Fitting a nanobody to a bacterial BRCT domain

This site on a bacterial BRCT domain-containing protein poses a mixed chemical problem. A loop with exposed backbone lies beside a helix and a strand, and leucines sit among lysines and acidic residues. A binder has to cover the greasy parts without stranding the polar ones. All structures and outcomes here are computed, and none comes from an assay.

The target sequence is: MNPELSSQGSSIKRIGNPAGKLLGEVIVFTGALNLTRNEAANLAADLGCSVDQNVTKKTTILVVGSQDSHKLAGNEKSSKHRKAEQLIASGQNIKIIYEHDFQELVSTL

The starting nanobody, 118 residues long, is: QVQLVESGGGLVRPGGSLRLSCAASGSISSMNVLGWYRQAPGKQRELVARINRTGITYYADSVKGRFTISRDNAKNAVYLQMNSLKPEDTAVYYCNAFDVESLGHDYWGQGTQVTVSS

The two are predicted to dock like this:
């Protein structure tokens, strides 16, 4: 890991800006992002999203990183991605988007 | 593509009420947020109210307690009930829908005029 190990989990959680456009959405990030997890979490909170570390029954948006697409193309989906798909199959309204879609959302700030 | 058409605007005396409607050409149930904005002459467009997919609402301070946003997914409609109207509420009111999966992100109506005067 580069940079630190366990501090990423506790530092990524956010409560979203109540005036943000995406108020009430619960977002999770997975995979390799061009943005750091802290940068992504701060931007999501500015949009109004609560940010969680893991996919749960509260999750409404999953953002899949695209930085290492060649590695992901040779490997299976992340465990978070597979969990989100399982929840969607059971009826949970999760929207799966990619990092470039997330960056387009951020540009609306 | 979703098209939004507002209706219900008009002329009303101070203290009166109006109900704005926004008809969508397609399903609104998956939209991340639906909202009403307004623009008075010479001013920037400002947020009035939002409602998300699960019914969580947000209101501008200037309208809290007087305006209520609601949605009817079966009718693909969004409403703004406006009570205790003041001259300061005079503006063109726009319906808005936002979807994180859409490249354009926002859908806007053409607007409906609300005029509050004695």
């Amino acid at each position: 890991m580069n940079p630190e190990l366990s501090s990423q989990g506790s530092s990524i959680k956010r409560i979203g800006n109540p005036a943000g456009k995406l108020l009430g959405e619960v977002i999770v990030f997975t995979g390799a992002l061009n943005l750091t997890r802290n940068e992504a979490a701060n931007l999501a909170a500015d949009l109004g999203c609560s940010v969680d570390q893991n996919v749960t029954k509260k999750t409404t948006i999953l953002v899949v990183g695209s930085q290492d697409s060649h590695k992901l193309a040779g490997n299976e989906k992340s465990s978070k991605h597979r969990k989100a798909e399982q929840l969607i199959a059971s009826g949970q309204n999760i929207k799966i988007i990619y990092e470039h879609d997330f960056q387009e959302l951020v540009s609306t700030l | 593509q979703v098209q939004l058409v507002e209706s219900g605007g008009g002329l009303v005396r101070p203290g009166g009420s109006l109900r704005l409607s926004c008809a969508a050409s397609g399903s609104i149930s998956s939209m991340n947020v639906l909202g009403w904005y307004r623009q008075a002459p010479g001013k920037q467009r400002e947020l009035v109210a939002r409602i998300n997919r699960t019914g969580i609402t947000y209101y501008a301070d200037s309208v809290k307690g007087r305006f209520t946003i609601s949605r009817d997914n079966a009718k693909n409609a969004v409403y703004l009930q406006m009570n205790s109207l003041k001259p300061e509420d005079t503006a063109v009111y726009y319906c808005n829908a936002f979807d994180v999966e859409s490249l354009g992100h926002d859908y806007w109506g053409q607007g409906t005029q609300v005029t509050v005067s004695s």

Numbering runs sequentially along each chain, without an antibody scheme. Every edit is in the binder, whose binding loops are CDR1, CDR2 and CDR3. Each candidate is built on the best design so far, the incumbent, and compared with it.

Do N to G at position 32 and L to I at position 103 hurt binding? In CDR1, N32 hydrogen-bonds to target E25 and K95, while L103 in CDR3 only grazes target E104. Yes, predicted binding suffers, and the start remains the incumbent. I103 rests against target D101 and E104, but glycine has no side chain to keep the hydrogen bonds, and binder S30 and D99 also let go of target K95. That polar loss may outweigh the new packing.

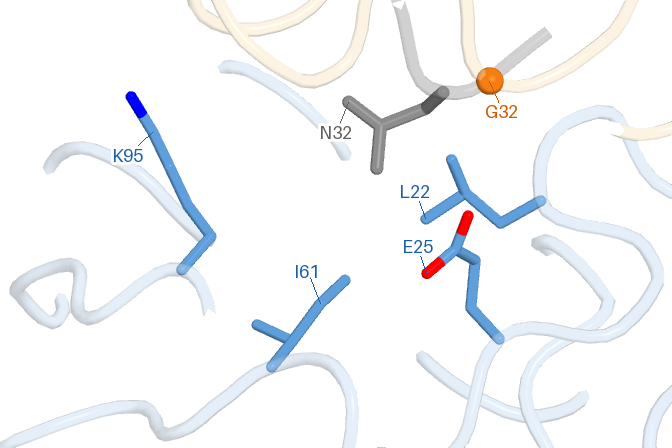
N to G at position 32 near target E25 and K95, with the old side chain gray, the new one orange and target residues blue. The close-ups each come from a single predicted structure, whose polar contacts are dashed; the description keeps to bonds found in a majority of the models.

How would you rate V to S at position 33, where the CDR1 valine leans on target K21? Beneficial, the model says, and this candidate becomes the incumbent. Serine hydrogen-bonds to the backbone of K21, while binder N32 gains contact with target L22. A small hydroxyl probably suits this exposed backbone better than valine's methyl groups.

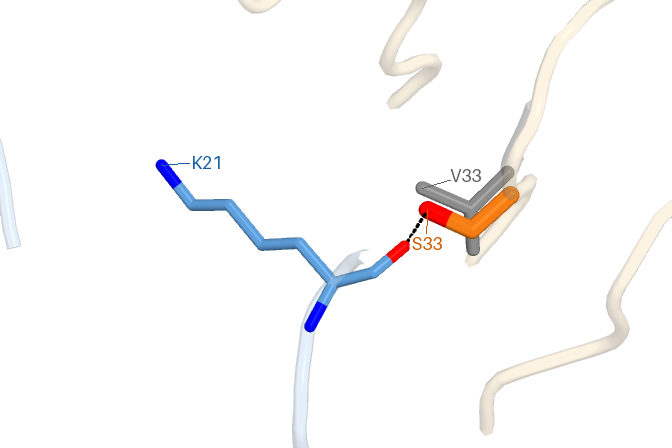
V to S at position 33 beside target K21.

Are R to W at position 50 and D to Y at position 99 neutral together? R50 in CDR2 hydrogen-bonds to the backbone of target A19 and G20, and D99 in CDR3 forms a salt bridge with target K95. No, they are predicted to be very detrimental, and both are dropped. No reliable binding arrangement emerges. Rigid aromatic rings plausibly cannot reproduce these charged interactions, though either edit could be responsible.

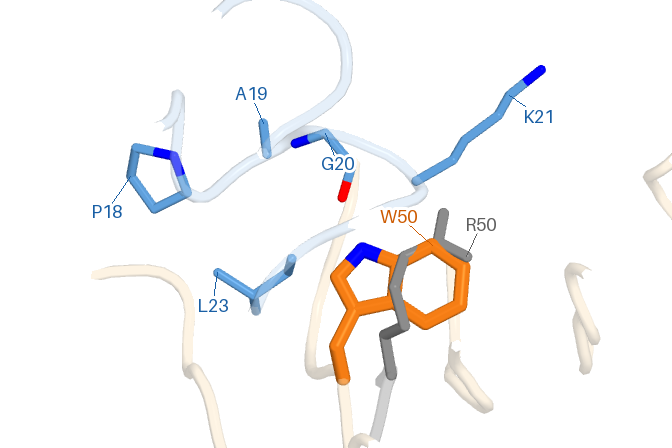
R to W at position 50 near target A19, G20 and K21.

Before L to M at position 34 and V to I at position 100 go on an order sheet, do they hurt binding? L34 in CDR1 has no steady partner, while V100 in CDR3 touches target L22, K95, I97 and L105. No, they are predicted to help, and both enter the incumbent. I100 meets target I61 and L105, and binder E101 gains a salt bridge to target K95, though binder S30 and N32 lose their bonds to it. Isoleucine may fill the hydrophobic patch better, but M34, still without steady contact, could act indirectly.

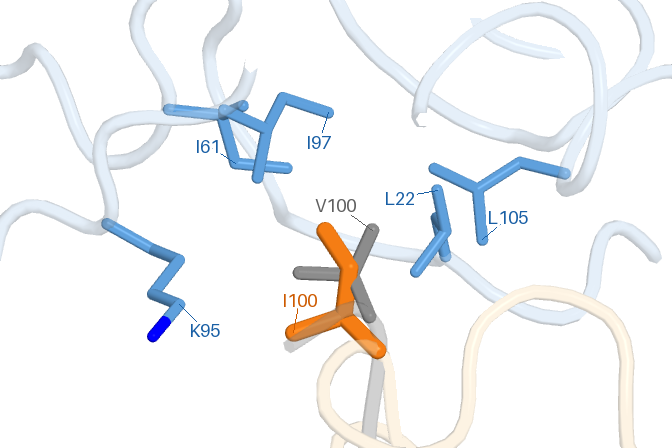
V to I at position 100 among target L22, I61, K95, I97 and L105.

How do R to Q at position 53 and Y to R at position 58 rate? In CDR2, R53 pairs with the charge of target E25, and Y58 lies against target P18 and A19. Very harmful, by prediction, so the incumbent stands. The model cannot place this candidate with confidence. Removing a salt bridge and putting a charge against a nonpolar surface could each contribute.

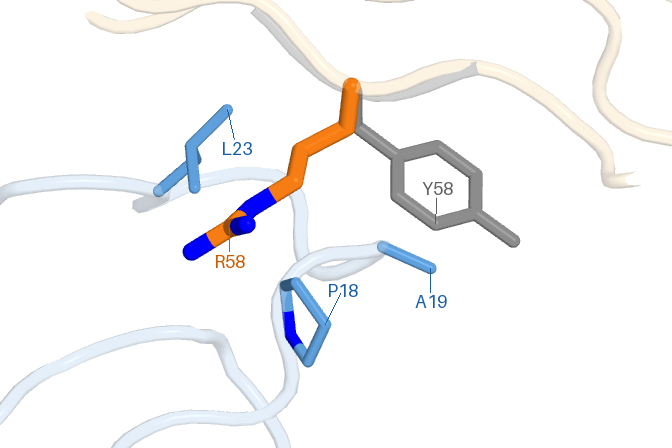
Y to R at position 58 near target P18 and A19, with the variant overlaid on the earlier design's pose.

Is it neutral to change F to E at position 98 and E to Y at position 101? In CDR3, F98 nestles against target K21, L22 and L105, and E101 has its salt bridge to target K95. No, computed binding is far worse, and neither edit stays. E98 remains beside K21 and L22, Y101 trades the salt bridge for a hydrogen bond to target N93, and binder R50 loses its backbone bonds. Placing a carboxylate among leucines is a likely cost.

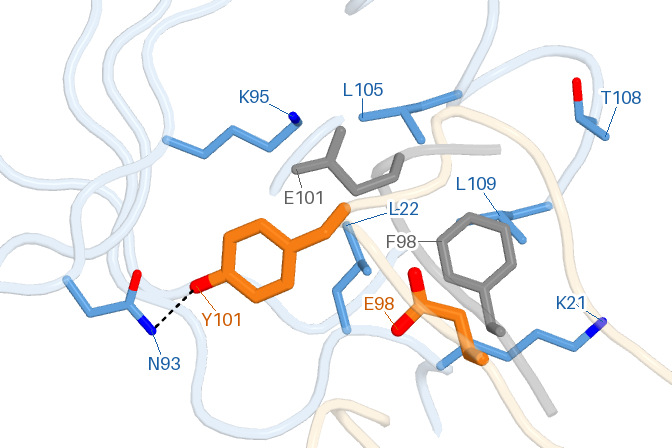
F to E at position 98 and E to Y at position 101, with target K21, L22, N93, K95 and L105.

Do R to A at position 50 and F to G at position 98 hurt binding? R50 holds the backbone of target A19 and G20, and F98 covers target K21, L22 and L105. Yes, predicted binding suffers badly, and the incumbent holds. No dependable complex forms in the model, presumably because a polar anchor and a hydrophobic one vanish together.

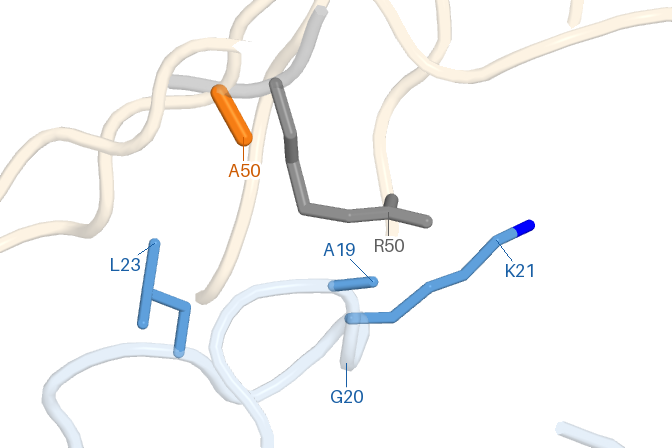
R to A at position 50 beside target A19, G20, K21 and L23.

How would you rate N to L at position 52 with L to F at position 103? N52 in CDR2 hydrogen-bonds to the backbone of target L23, and L103 now touches target D101 and L105. Strongly harmful, the model suggests, and both are set aside. The binder's placement becomes uncertain. Leucine may fit poorly against the loop backbone, or the larger ring may crowd the helix.

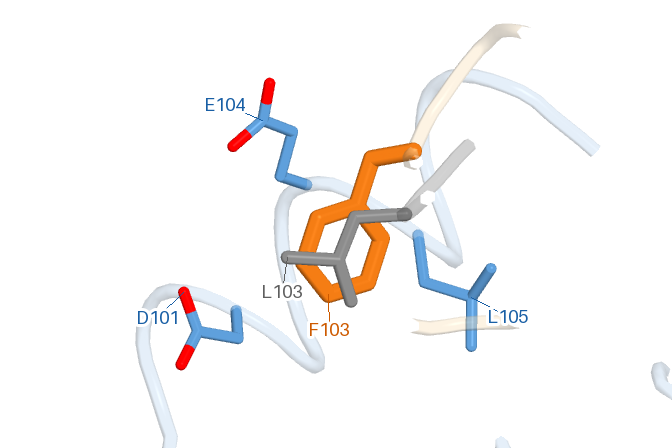
L to F at position 103 near target D101, E104 and L105.

Is a combination of N to S at position 52, D to S at position 99, L to I at position 103 and H to Y at position 105 neutral? N52 bonds to target L23 and L103 touches target D101 and L105, while D99 and H105 in CDR3 currently lack steady partners. No, it is predicted to be beneficial, and all four edits join the incumbent. Y105 hydrogen-bonds to target E104 and lies along target L105 and T108. S52 touches L23 without the hydrogen bond, and S99 and I103 make no lasting contact. Tyrosine's ring and hydroxyl seem well matched to this partly greasy, partly acidic helix, but no candidate isolates their contribution.

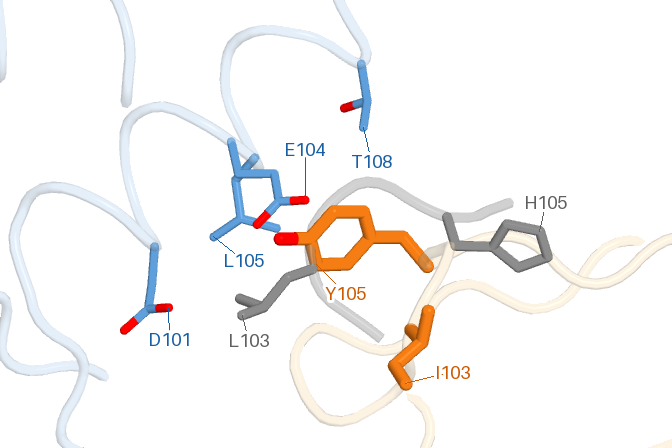
H to Y at position 105 and L to I at position 103, with target D101, E104, L105 and T108.

Would S to Y at position 52 and D to E at position 106 hurt binding? S52 touches target L23, and D106 in CDR3 forms a salt bridge with target K21. Yes, the predicted loss is large, and the incumbent stays. E106 keeps the bridge and Y52 bonds to the backbone of target G20, but binder R50 loses its own bond there. The bulky ring may displace an established contact to make its own.

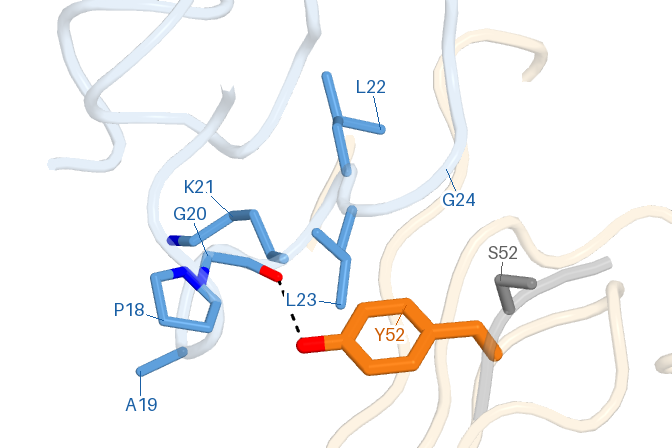
S to Y at position 52 along the target loop from P18 to G24.

How does S to R at position 52 rate alone, replacing the serine that rests on target L23? Very harmful, according to the model, and it is discarded. No trustworthy arrangement is found. This single edit suggests that the spot cannot accommodate a long, charged side chain.

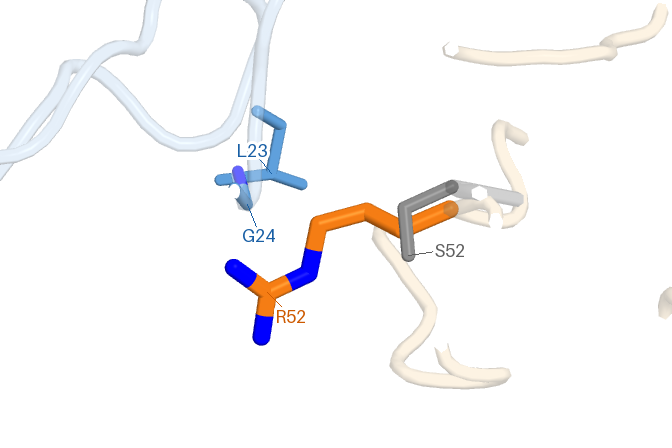
S to R at position 52 beside target L23 and G24.

Are R to T at position 53 and T to F at position 57 neutral? R53 has its salt bridge to target E25, and T57 in CDR2 just brushes target L23. No, they are predicted to be detrimental, so neither is kept. T53 has no steady partner, and F57 still only skims L23. The salt bridge is probably surrendered for too little in return.

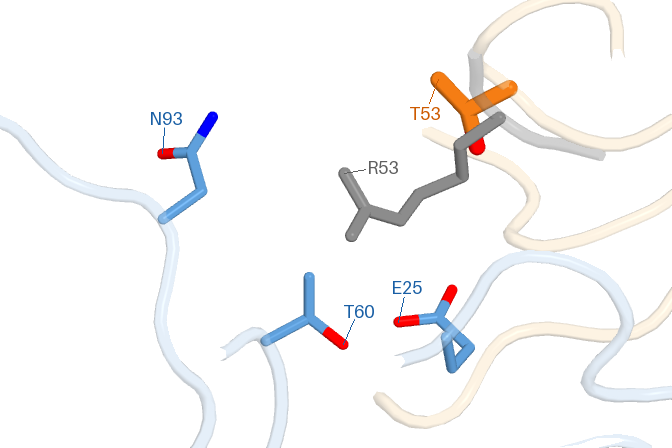
R to T at position 53 near target E25, T60 and N93.

Before ordering S to I at position 52 with R to N at position 53, should we expect binding to suffer? The old residues contact target L23 and E25, respectively. Yes, severely in the prediction, and the incumbent remains. The model settles on no convincing complex. Added bulk beside the loop and loss of the charge pair are both plausible causes.

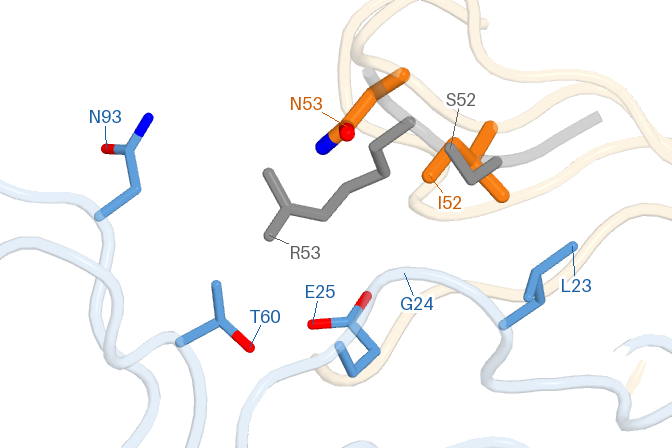
S to I at position 52 and R to N at position 53, with target L23, G24 and E25.

How would you rate I to E at position 56 with F to W at position 98? I56 in CDR2 sits against target L23, and F98 against target K21, L22, L105 and T108. Harmful, as modelled, and both are left behind. E56 still meets L23 and W98 reaches target L109, but binder S33 loses its backbone bond. The larger ring may shift its neighbours, and glutamate is a poor partner for leucine.

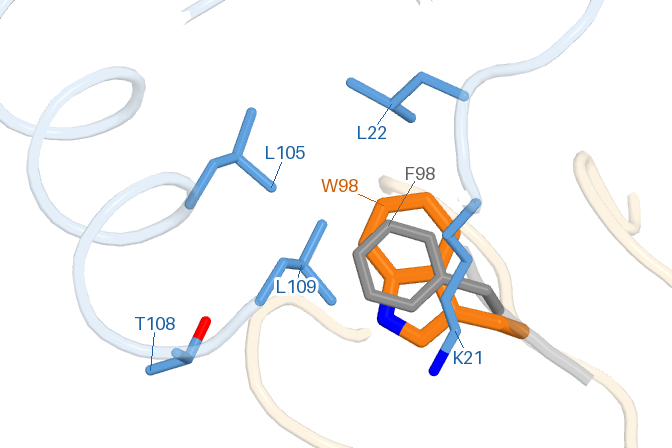
F to W at position 98 among target K21, L22, L105, T108 and L109.

Is R to Y at position 50 neutral alongside F to W at position 98? R50 grips the backbone of target A19 and G20, and F98 spans target K21, L22, L105 and T108. No, the pair is predicted to be far worse and is dropped. No credible placement results. Since the previous candidate docks with W98, suspicion falls mainly on losing the arginine.

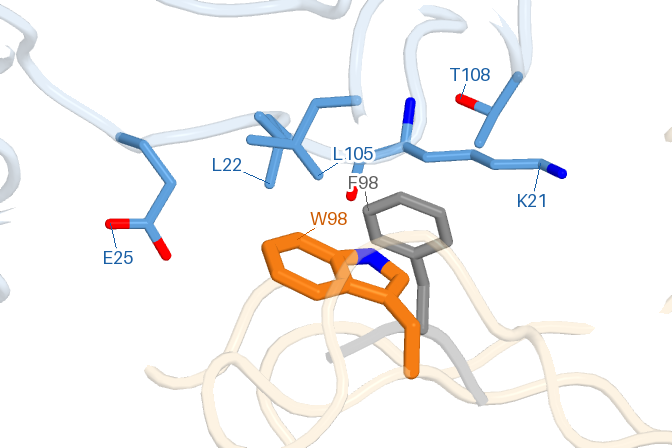
F to W at position 98 near target K21, L22 and L105, with the variant overlaid on the earlier design's pose.

Do S to I at position 33, S to Y at position 52, Y to R at position 58 and Y to N at position 105 hurt binding? The serines contact target K21 and L23, Y58 covers target P18 and A19, and Y105 holds the helix around target E104. Yes, predicted binding falls sharply, and the incumbent is unchanged. The candidate has no reliable docking geometry. Two small side chains grow and two aromatic rings disappear, so blame cannot be assigned.

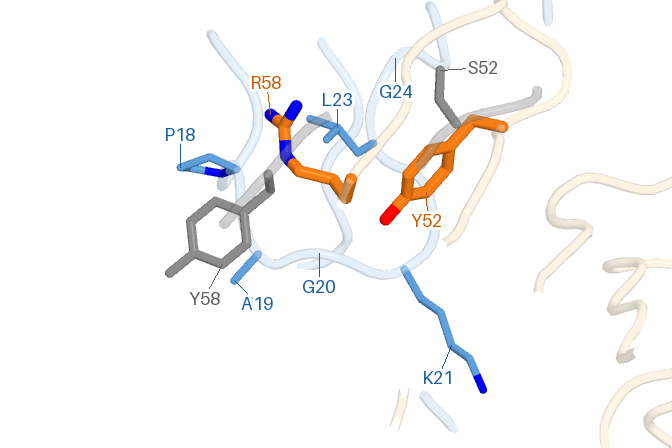
S to Y at position 52 and Y to R at position 58, with target P18, A19, G20 and L23.

How does S to N at position 33 rate, given that serine bonds to the backbone of target K21? Harmful, the prediction says, so serine stays. Asparagine bonds to the backbone of both K21 and L23, yet binder S52, I100 and Y105 lose contact with target L23, L22 and E104, respectively. The extra hydrogen bond apparently comes at the expense of the surrounding fit.

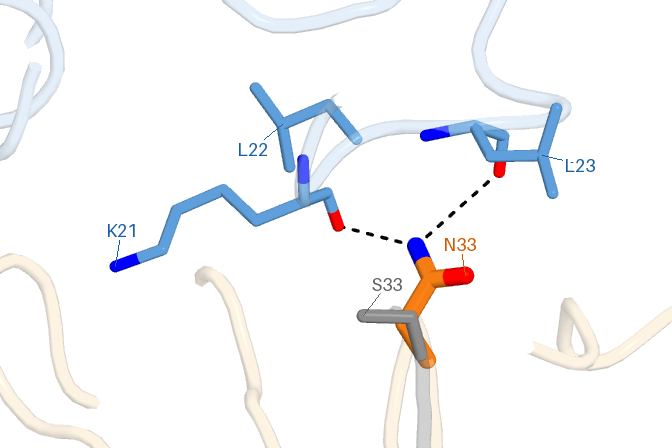
S to N at position 33 beside target K21, L22 and L23.

The best design overall carries S33, M34, S52, S99, I100, I103 and Y105. It is predicted to bind far better than the start, with a confidently modelled interface.

Its sequence is: QVQLVESGGGLVRPGGSLRLSCAASGSISSMNSMGWYRQAPGKQRELVARISRTGITYYADSVKGRFTISRDNAKNAVYLQMNSLKPEDTAVYYCNAFSIESIGYDYWGQGTQVTVSS

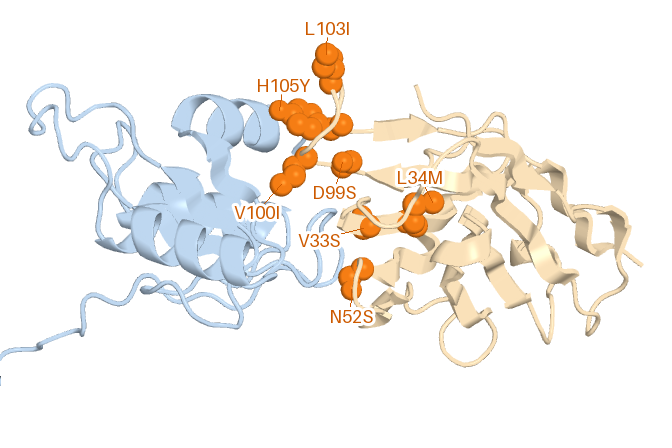
The whole final complex, with the target pale blue, the binder pale orange and side chains that differ from the start as orange spheres.

The predictions favor a binder that meets the target's loop backbone with arginine at position 50 and small polar side chains at 33 and 52. They favor hydrophobic cover from F98 and I100 over target L22 and L105, I56 on target L23, and Y58 on target P18 and A19, with Y105 along the helix. Target charges find partners too: E25 in binder N32 and R53, and K21 in binder D106.

The predictions argue against bulk at position 52, replacing R50 or R53, and putting charges on the nonpolar patches, although most of that evidence comes from combined edits. They also caution against gaining a hydrogen bond by loosening the contacts around it.